The target was a DUF2789 domain-containing protein from Pseudomonadota.

Target sequence: MEHSYHRFSELFAQLGLPSDADAIRDFVMQHSPLPQDVRLEDAPFWTPAQATLLREALVEDADWAEVADQLNAALRSPSTAPA

Starting minibinder: SPFYRELLRALAILRELRAGGGSIRSAAAYREVRREAILAERLLERYIRRGDERLAREFLEVAERIYERHRDEMSPRHAEALRRRIEEARRRLQ

The predicted pose of the binder on its target:
């Protein structure tokens, strides 16, 4: 786990985004909540390049899938109906 | 393939710019180029593994954006080389 993880900072850096803790917090606050019927990879705030990378990485990488699930949860934290 | 080779040549130039070899003039421009070059490299790596042409097209979109936004911040040599590789790759897509 400790040698095969993709932290939020690593995910954001690979997507070409500012990846420090404050930037990530601001991103999550700005785009939360993500509607329940929108998959993370389909969210409107990605550029086409970012969305394309995310979709392909989710198919290939279990580590990316794990970090993406964590980001997905962070973006939906005000939800009253757990999925 | 000649298309694949042009993409790799474009990536090599982006790697030089990311490493500072391109003499990006302003710190703000350099930071933006570095971030976008990382995204471009990830797209091309996955294209090499998966062969999905959308990944290659998005790589070229990012590379072209770097060129268009920051060509005056690069050395003339790097700017011309990057432009040429993008144009050659796009010709092979059409």
């Amino acid at each position: 786990m400790e040698h095969s993880y993709h932290r939020f900072s690593e995910l954001f850096a690979q997507l070409g985004l500012p990846s420090d803790a404050d930037a990530i917090r601001d991103f999550v606050m700005q785009h939360s909540p993500l509607p329940q019927d929108v998959r993370l990879e389909d969210a409107p705030f990605w550029t086409p390049a970012q969305a394309t990378l995310l979709r392909e990485a989710l198919v290939e990488d279990a580590d990316w899938a794990e970090v993406a699930d964590q980001l997905n949860a962070a973006l939906r934290s005000p939800s009253t109906a757990p999925a | 393939s000649p298309f694949y080779r042009e993409l790799l040549r474009a990536l090599a130039i982006l790697r030089e710019l990311r490493a500072g070899g391109g003499s990006i003039r302003s710190a703000a421009a350099y930071r933006e180029v570095r971030r976008e070059a990382i995204l471009a490299e990830r797209l091309l790596e996955r294209y090499i593994r998966r062969g999905d042409e959308r990944l290659a097209r998005e790589f070229l979109e990012v590379a072209e954006r770097i060129y268009e936004r920051h060509r005056d911040e690069m050395s003339p040599r790097h700017a011309e080389a990057l432009r040429r590789r993008i144009e050659e790759a796009r010709r092979r897509l059409q």

Every structure and outcome here came from prediction, not from measurement.

When L43P was introduced, predicted binding became far looser than for the starting binder, which served as the reference. L43, in the binder's second helix, had rested against target L53, and the variant could not be docked with confidence. Proline probably both spoiled that hydrophobic contact and distorted the helix.

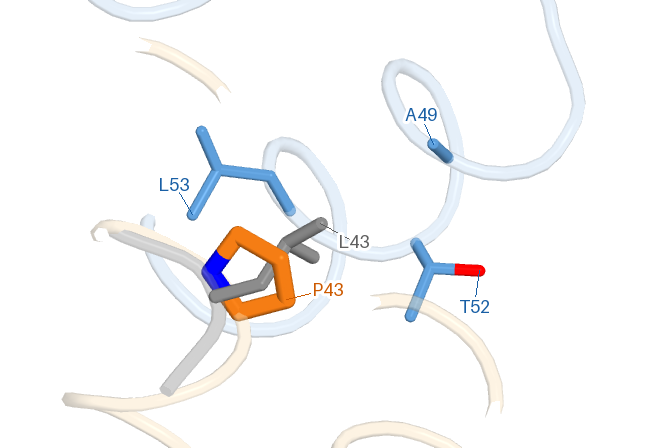
L43P laid onto the reference pose, with the old side chain gray, the new one orange, and target A49, T52 and L53 blue. Only one of the repeated predictions is pictured each time, with dashes for its possible hydrogen bonds; the text goes by what most predictions agree on, which may be fewer bonds.

For the I38V+L55R+E58K design, predicted affinity declined sharply. Binder I38 had touched target Q14, L55 had met target T52 and E56, and E58 had lain against target P48, A49 and T52. No reliable binding mode remained. Added positive charge on the third helix may have been a poor fit, but no single replacement could be blamed.

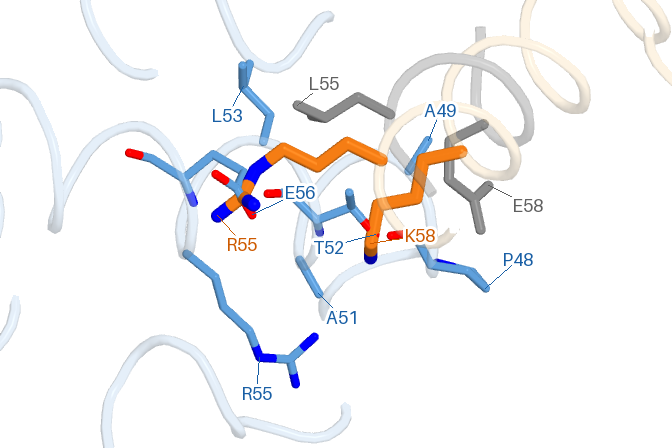
L55R and E58K laid onto the reference pose near target P48, A49, T52, R55 and E56.

Set against the reference, the L55H design was predicted to bind far more weakly. Leucine's contacts with target T52 and E56 gave way to an uncertain placement of the whole binder. A flat, polar ring was probably a poor substitute for a hydrophobic side chain beside the carbon-rich parts of those residues.

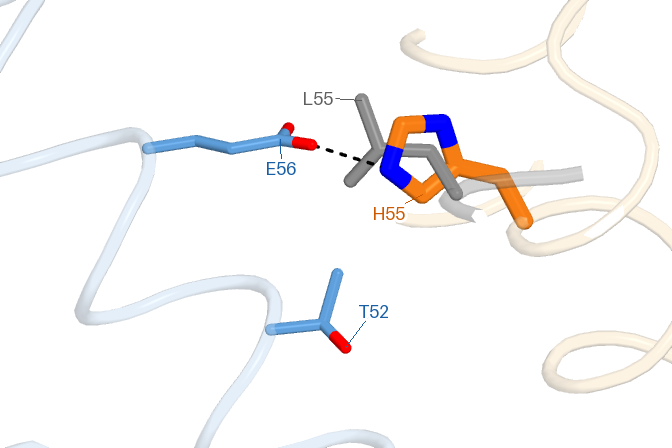
L55H beside target T52 and E56.

In models of the complex, the R35Y design bound far less favorably than the reference. Binder R35 had lain along the target loop of G16, L17 and P18, and the tyrosine version found no convincing fit. Arginine's long, flexible chain may follow that loop in a way a rigid ring cannot.

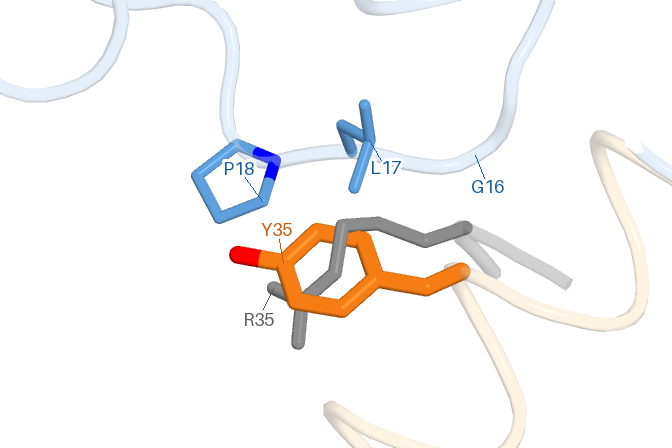
R35Y beside target G16, L17 and P18.

Predicted affinity for R35E+D52F+E58D was badly compromised. Replacing binder D52 removed a negative charge near target E56, which might have eased repulsion. But the design also altered the side chains facing the target's G16 loop and its P48, A49 and T52 patch, and without a trustworthy complex these effects could not be separated.

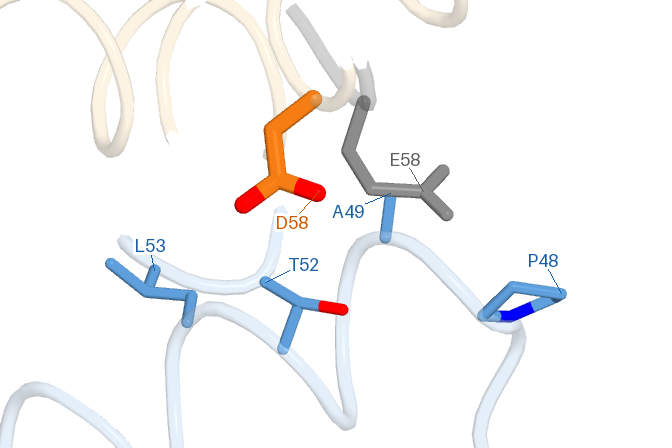
E58D laid onto the reference pose near target P48, A49, T52 and L53.

The binder bearing R46I was predicted to engage the target far less tightly than the reference did. R46 had lain against target L53, E56 and A57 while forming salt bridges with E60 and D61. Isoleucine has neither the reach nor the charge for those bridges, a likely reason that no clear binding mode emerged.

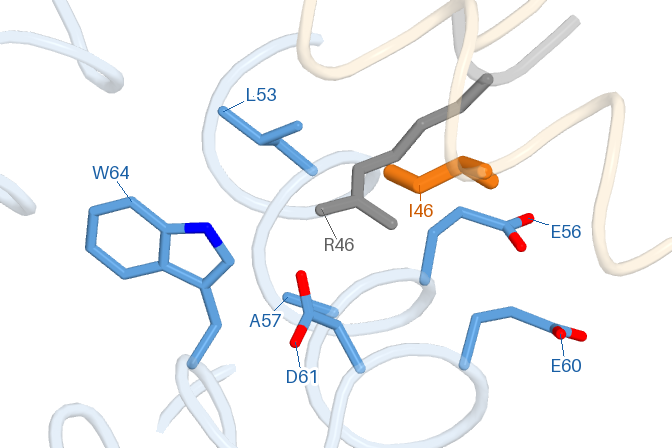
R46I among target L53, E56, A57, E60, D61 and W64.

Introducing L39A+R42L+L55V gave far looser modelled binding. Binder L39 had contacted target L15 and L53, R42 had met target Q14 and L53, and L55 had touched target T52 and E56. Each replacement shortened a side chain, so lost packing may explain why the binder could no longer be placed reliably.

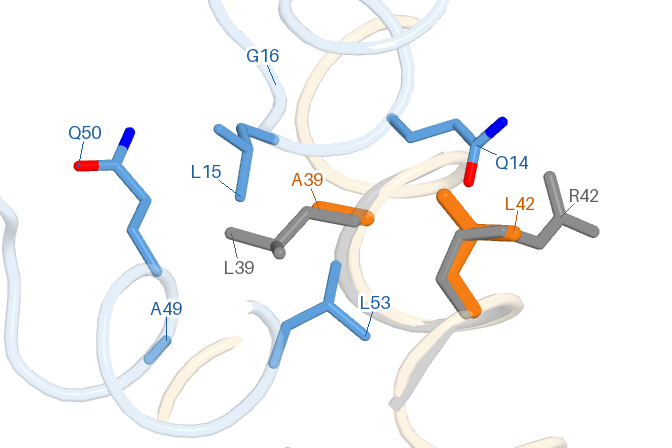
R42L and L39A laid onto the reference pose near target Q14, L15 and L53.

For the L55A design, computed affinity fell steeply, with no dependable docking. Alanine probably could not fill the space against target T52 and E56. Together with the histidine result, this suggested that both size and hydrophobic character mattered here.

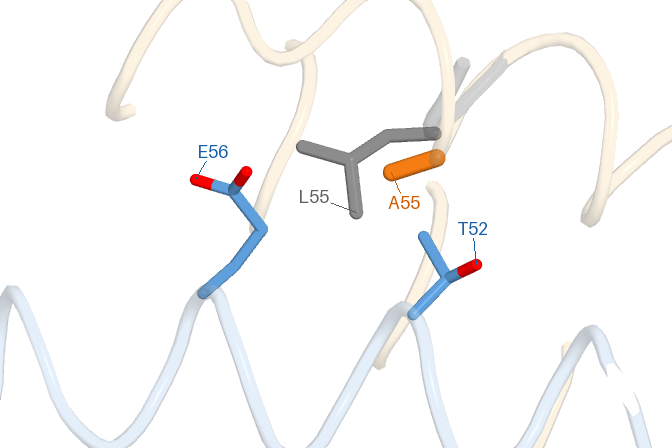
L55A laid onto the reference pose beside target T52 and E56.

Compared with the reference, R35N+L43V+R49P bound far more weakly in the prediction. The original residues had supplied contacts with the target's G16 loop, packing against its L53 and a salt bridge to its E60. The variant had no settled position. Proline may have disturbed the second helix, though either other replacement could also have contributed.

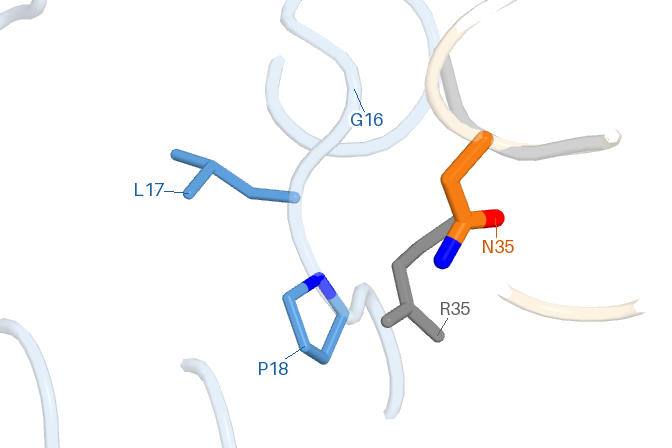
R35N laid onto the reference pose beside target G16, L17 and P18.

In the modelled complex, the I48L design bound more favorably than the reference and took its place. Neither isoleucine nor leucine at this second-helix position made lasting contact with the target, so direct contacts did not explain the gain. Leucine's greater preference for helices may have helped.

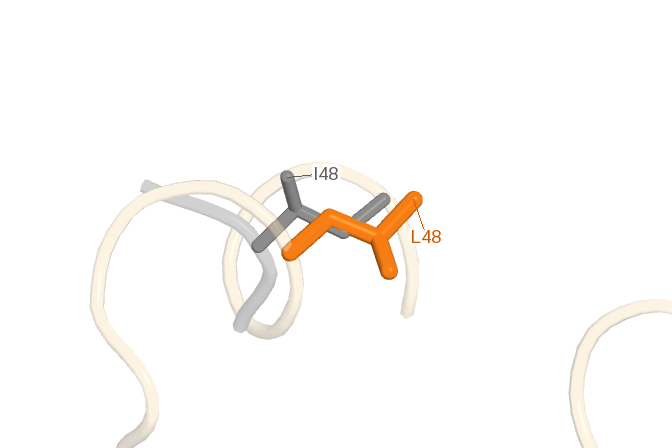
I48L, with no target residue close enough to draw.

Predicted affinity for E58D, added to the I48L reference, was severely compromised. Binder E58 had nestled against target P48, A49 and T52 and, in this reference, hydrogen bonded to the A49 backbone. Aspartate keeps the charge but is one carbon shorter, so the loss of a credible complex suggested that reach mattered.

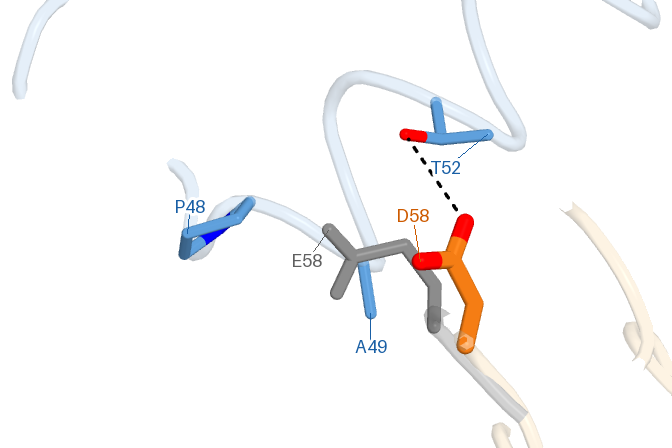
E58D beside target P48, A49 and T52.

The binder bearing R46Q+R49H+V62Y was expected to engage the target far less tightly than the reference. R46 had bridged to target E60 and D61, R49 had paired with the same E60, and V62 had only grazed target A49. Lost positive charge or tyrosine's added bulk could explain why the variant found no secure fit.

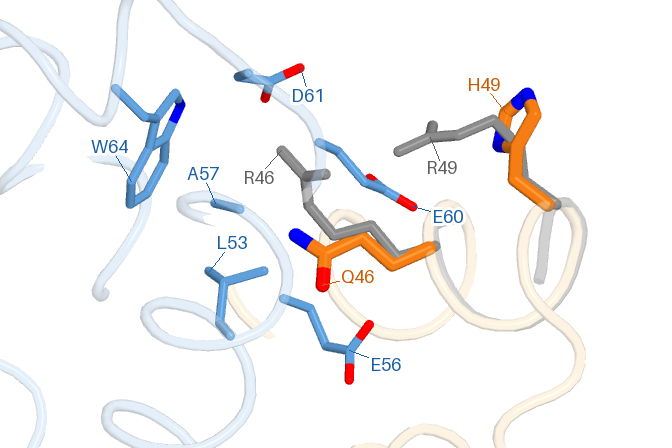
R46Q and R49H laid onto the reference pose near target L53, A57, E60 and D61.

When Y4R was introduced, predicted binding tightened, and the replacement joined I48L in the reference. Position 4 lay in the binder's first helix, where neither side chain consistently touched the target. The contacts left this gain unexplained, although extra positive charge might suit an acidic target from a distance.

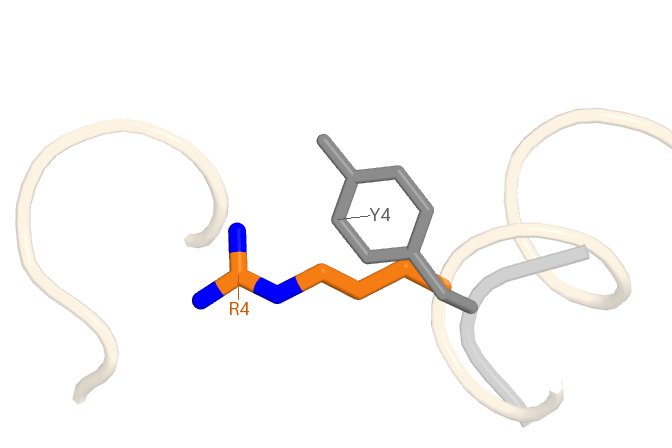
Y4R, with no target residue close enough to draw.

For the P2E+E36Q+I86V design, computed affinity improved, and all three replacements entered the reference. Binder E36 had made no lasting target contact, whereas Q36 hydrogen bonded to the backbone of target G16. Glutamine's amide can donate a hydrogen bond, which a charged glutamate cannot. Positions 2 and 86, in the first and fourth helices, stayed out of contact, and binder R46 lost its salt bridge to target D61. The new bond was a plausible source of the gain, but E36Q was not tested alone.

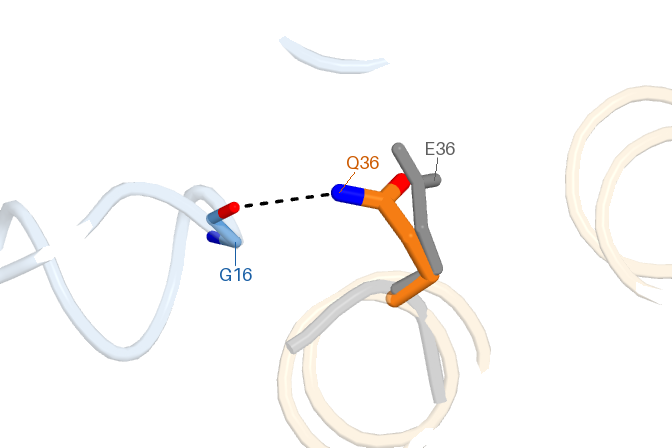
E36Q beside target G16.

Against this updated reference, the E58D design was predicted to bind far more weakly. Binder E58 had still contacted target P48, A49 and T52, including the backbone hydrogen bond, and shortening it again left the docking uncertain. Gains elsewhere apparently could not compensate.

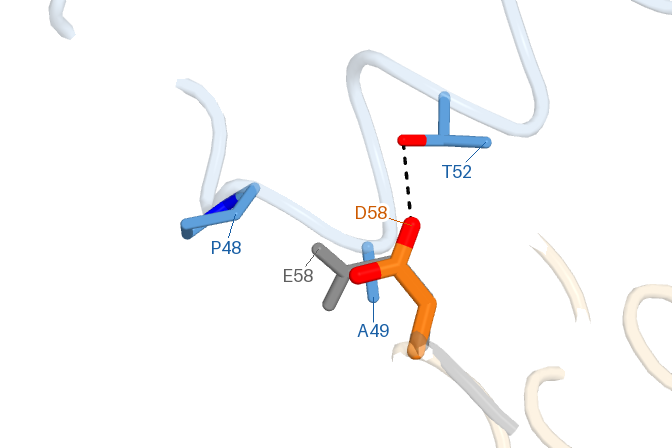
E58D with target P48, A49 and T52.

In models of the complex, the R50K design bound about as favorably as the reference, which was kept. Lysine preserved arginine's salt bridges to target E56 and E60 and lay against both, while binder R46 regained its bridge to target D61. A long, positively charged side chain of either kind seemed sufficient.

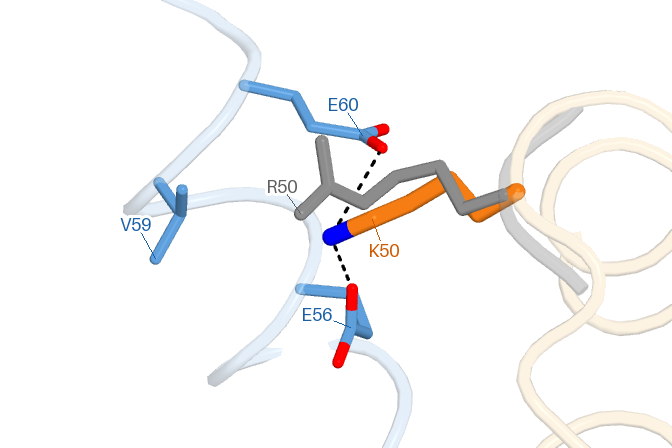
R50K beside target E56, V59 and E60.

Predicted affinity for R9E+I38V+A56G was essentially unaltered, and the reference stood. Binder positions 9 and 56 had no lasting target contact before or after, and V38 brushed target A13 and Q14 as lightly as isoleucine had. Binder R54 gained a hydrogen bond to target T52 but also approached the like charge of target R55, effects that may have offset each other.

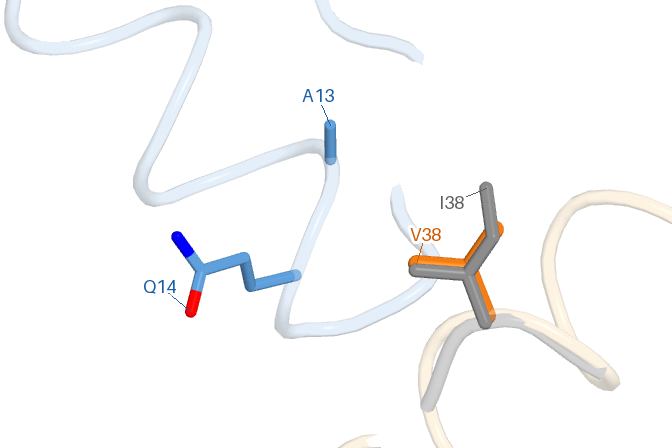
I38V beside target A13 and Q14.

The best design overall carried P2E+Y4R+E36Q+I48L+I86V. It had a confidently modelled interface and was predicted to bind far better than the starting binder.

Final sequence: SEFRRELLRALAILRELRAGGGSIRSAAAYREVRRQAILAERLLERYLRRGDERLAREFLEVAERIYERHRDEMSPRHAEALRRRVEEARRRLQ

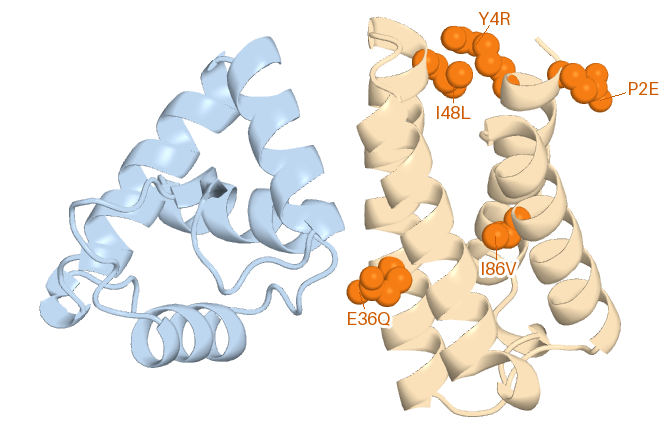
The whole final complex, with the target pale blue, the binder pale orange and the side chains that differ from the start as orange spheres.

For this target, the predictions favored hydrophobic packing bordered by long, positively charged side chains. On the binder's second helix, L39, R42 and L43 covered target L53, with L39 also reaching target L15. Binder R46, R49 and R50 formed salt bridges to target E60, and R50 also paired with target E56, a job lysine did about as well. Binder R35 followed the target's G16 to P18 loop, and the neighboring Q36 offered a hydrogen bond to its backbone. On the third helix, the models favored leucine at 55 against target T52 and E56, and a full-length glutamate at 58 to reach the backbone of target A49.

The predictions argued against proline in the second helix, loss of the long, charged side chain at 46, tyrosine at 35, a small or polar residue at 55, and even a one-carbon trim at 58. Every predicted gain left those main contact residues in place and came from positions that had not previously held on to the target.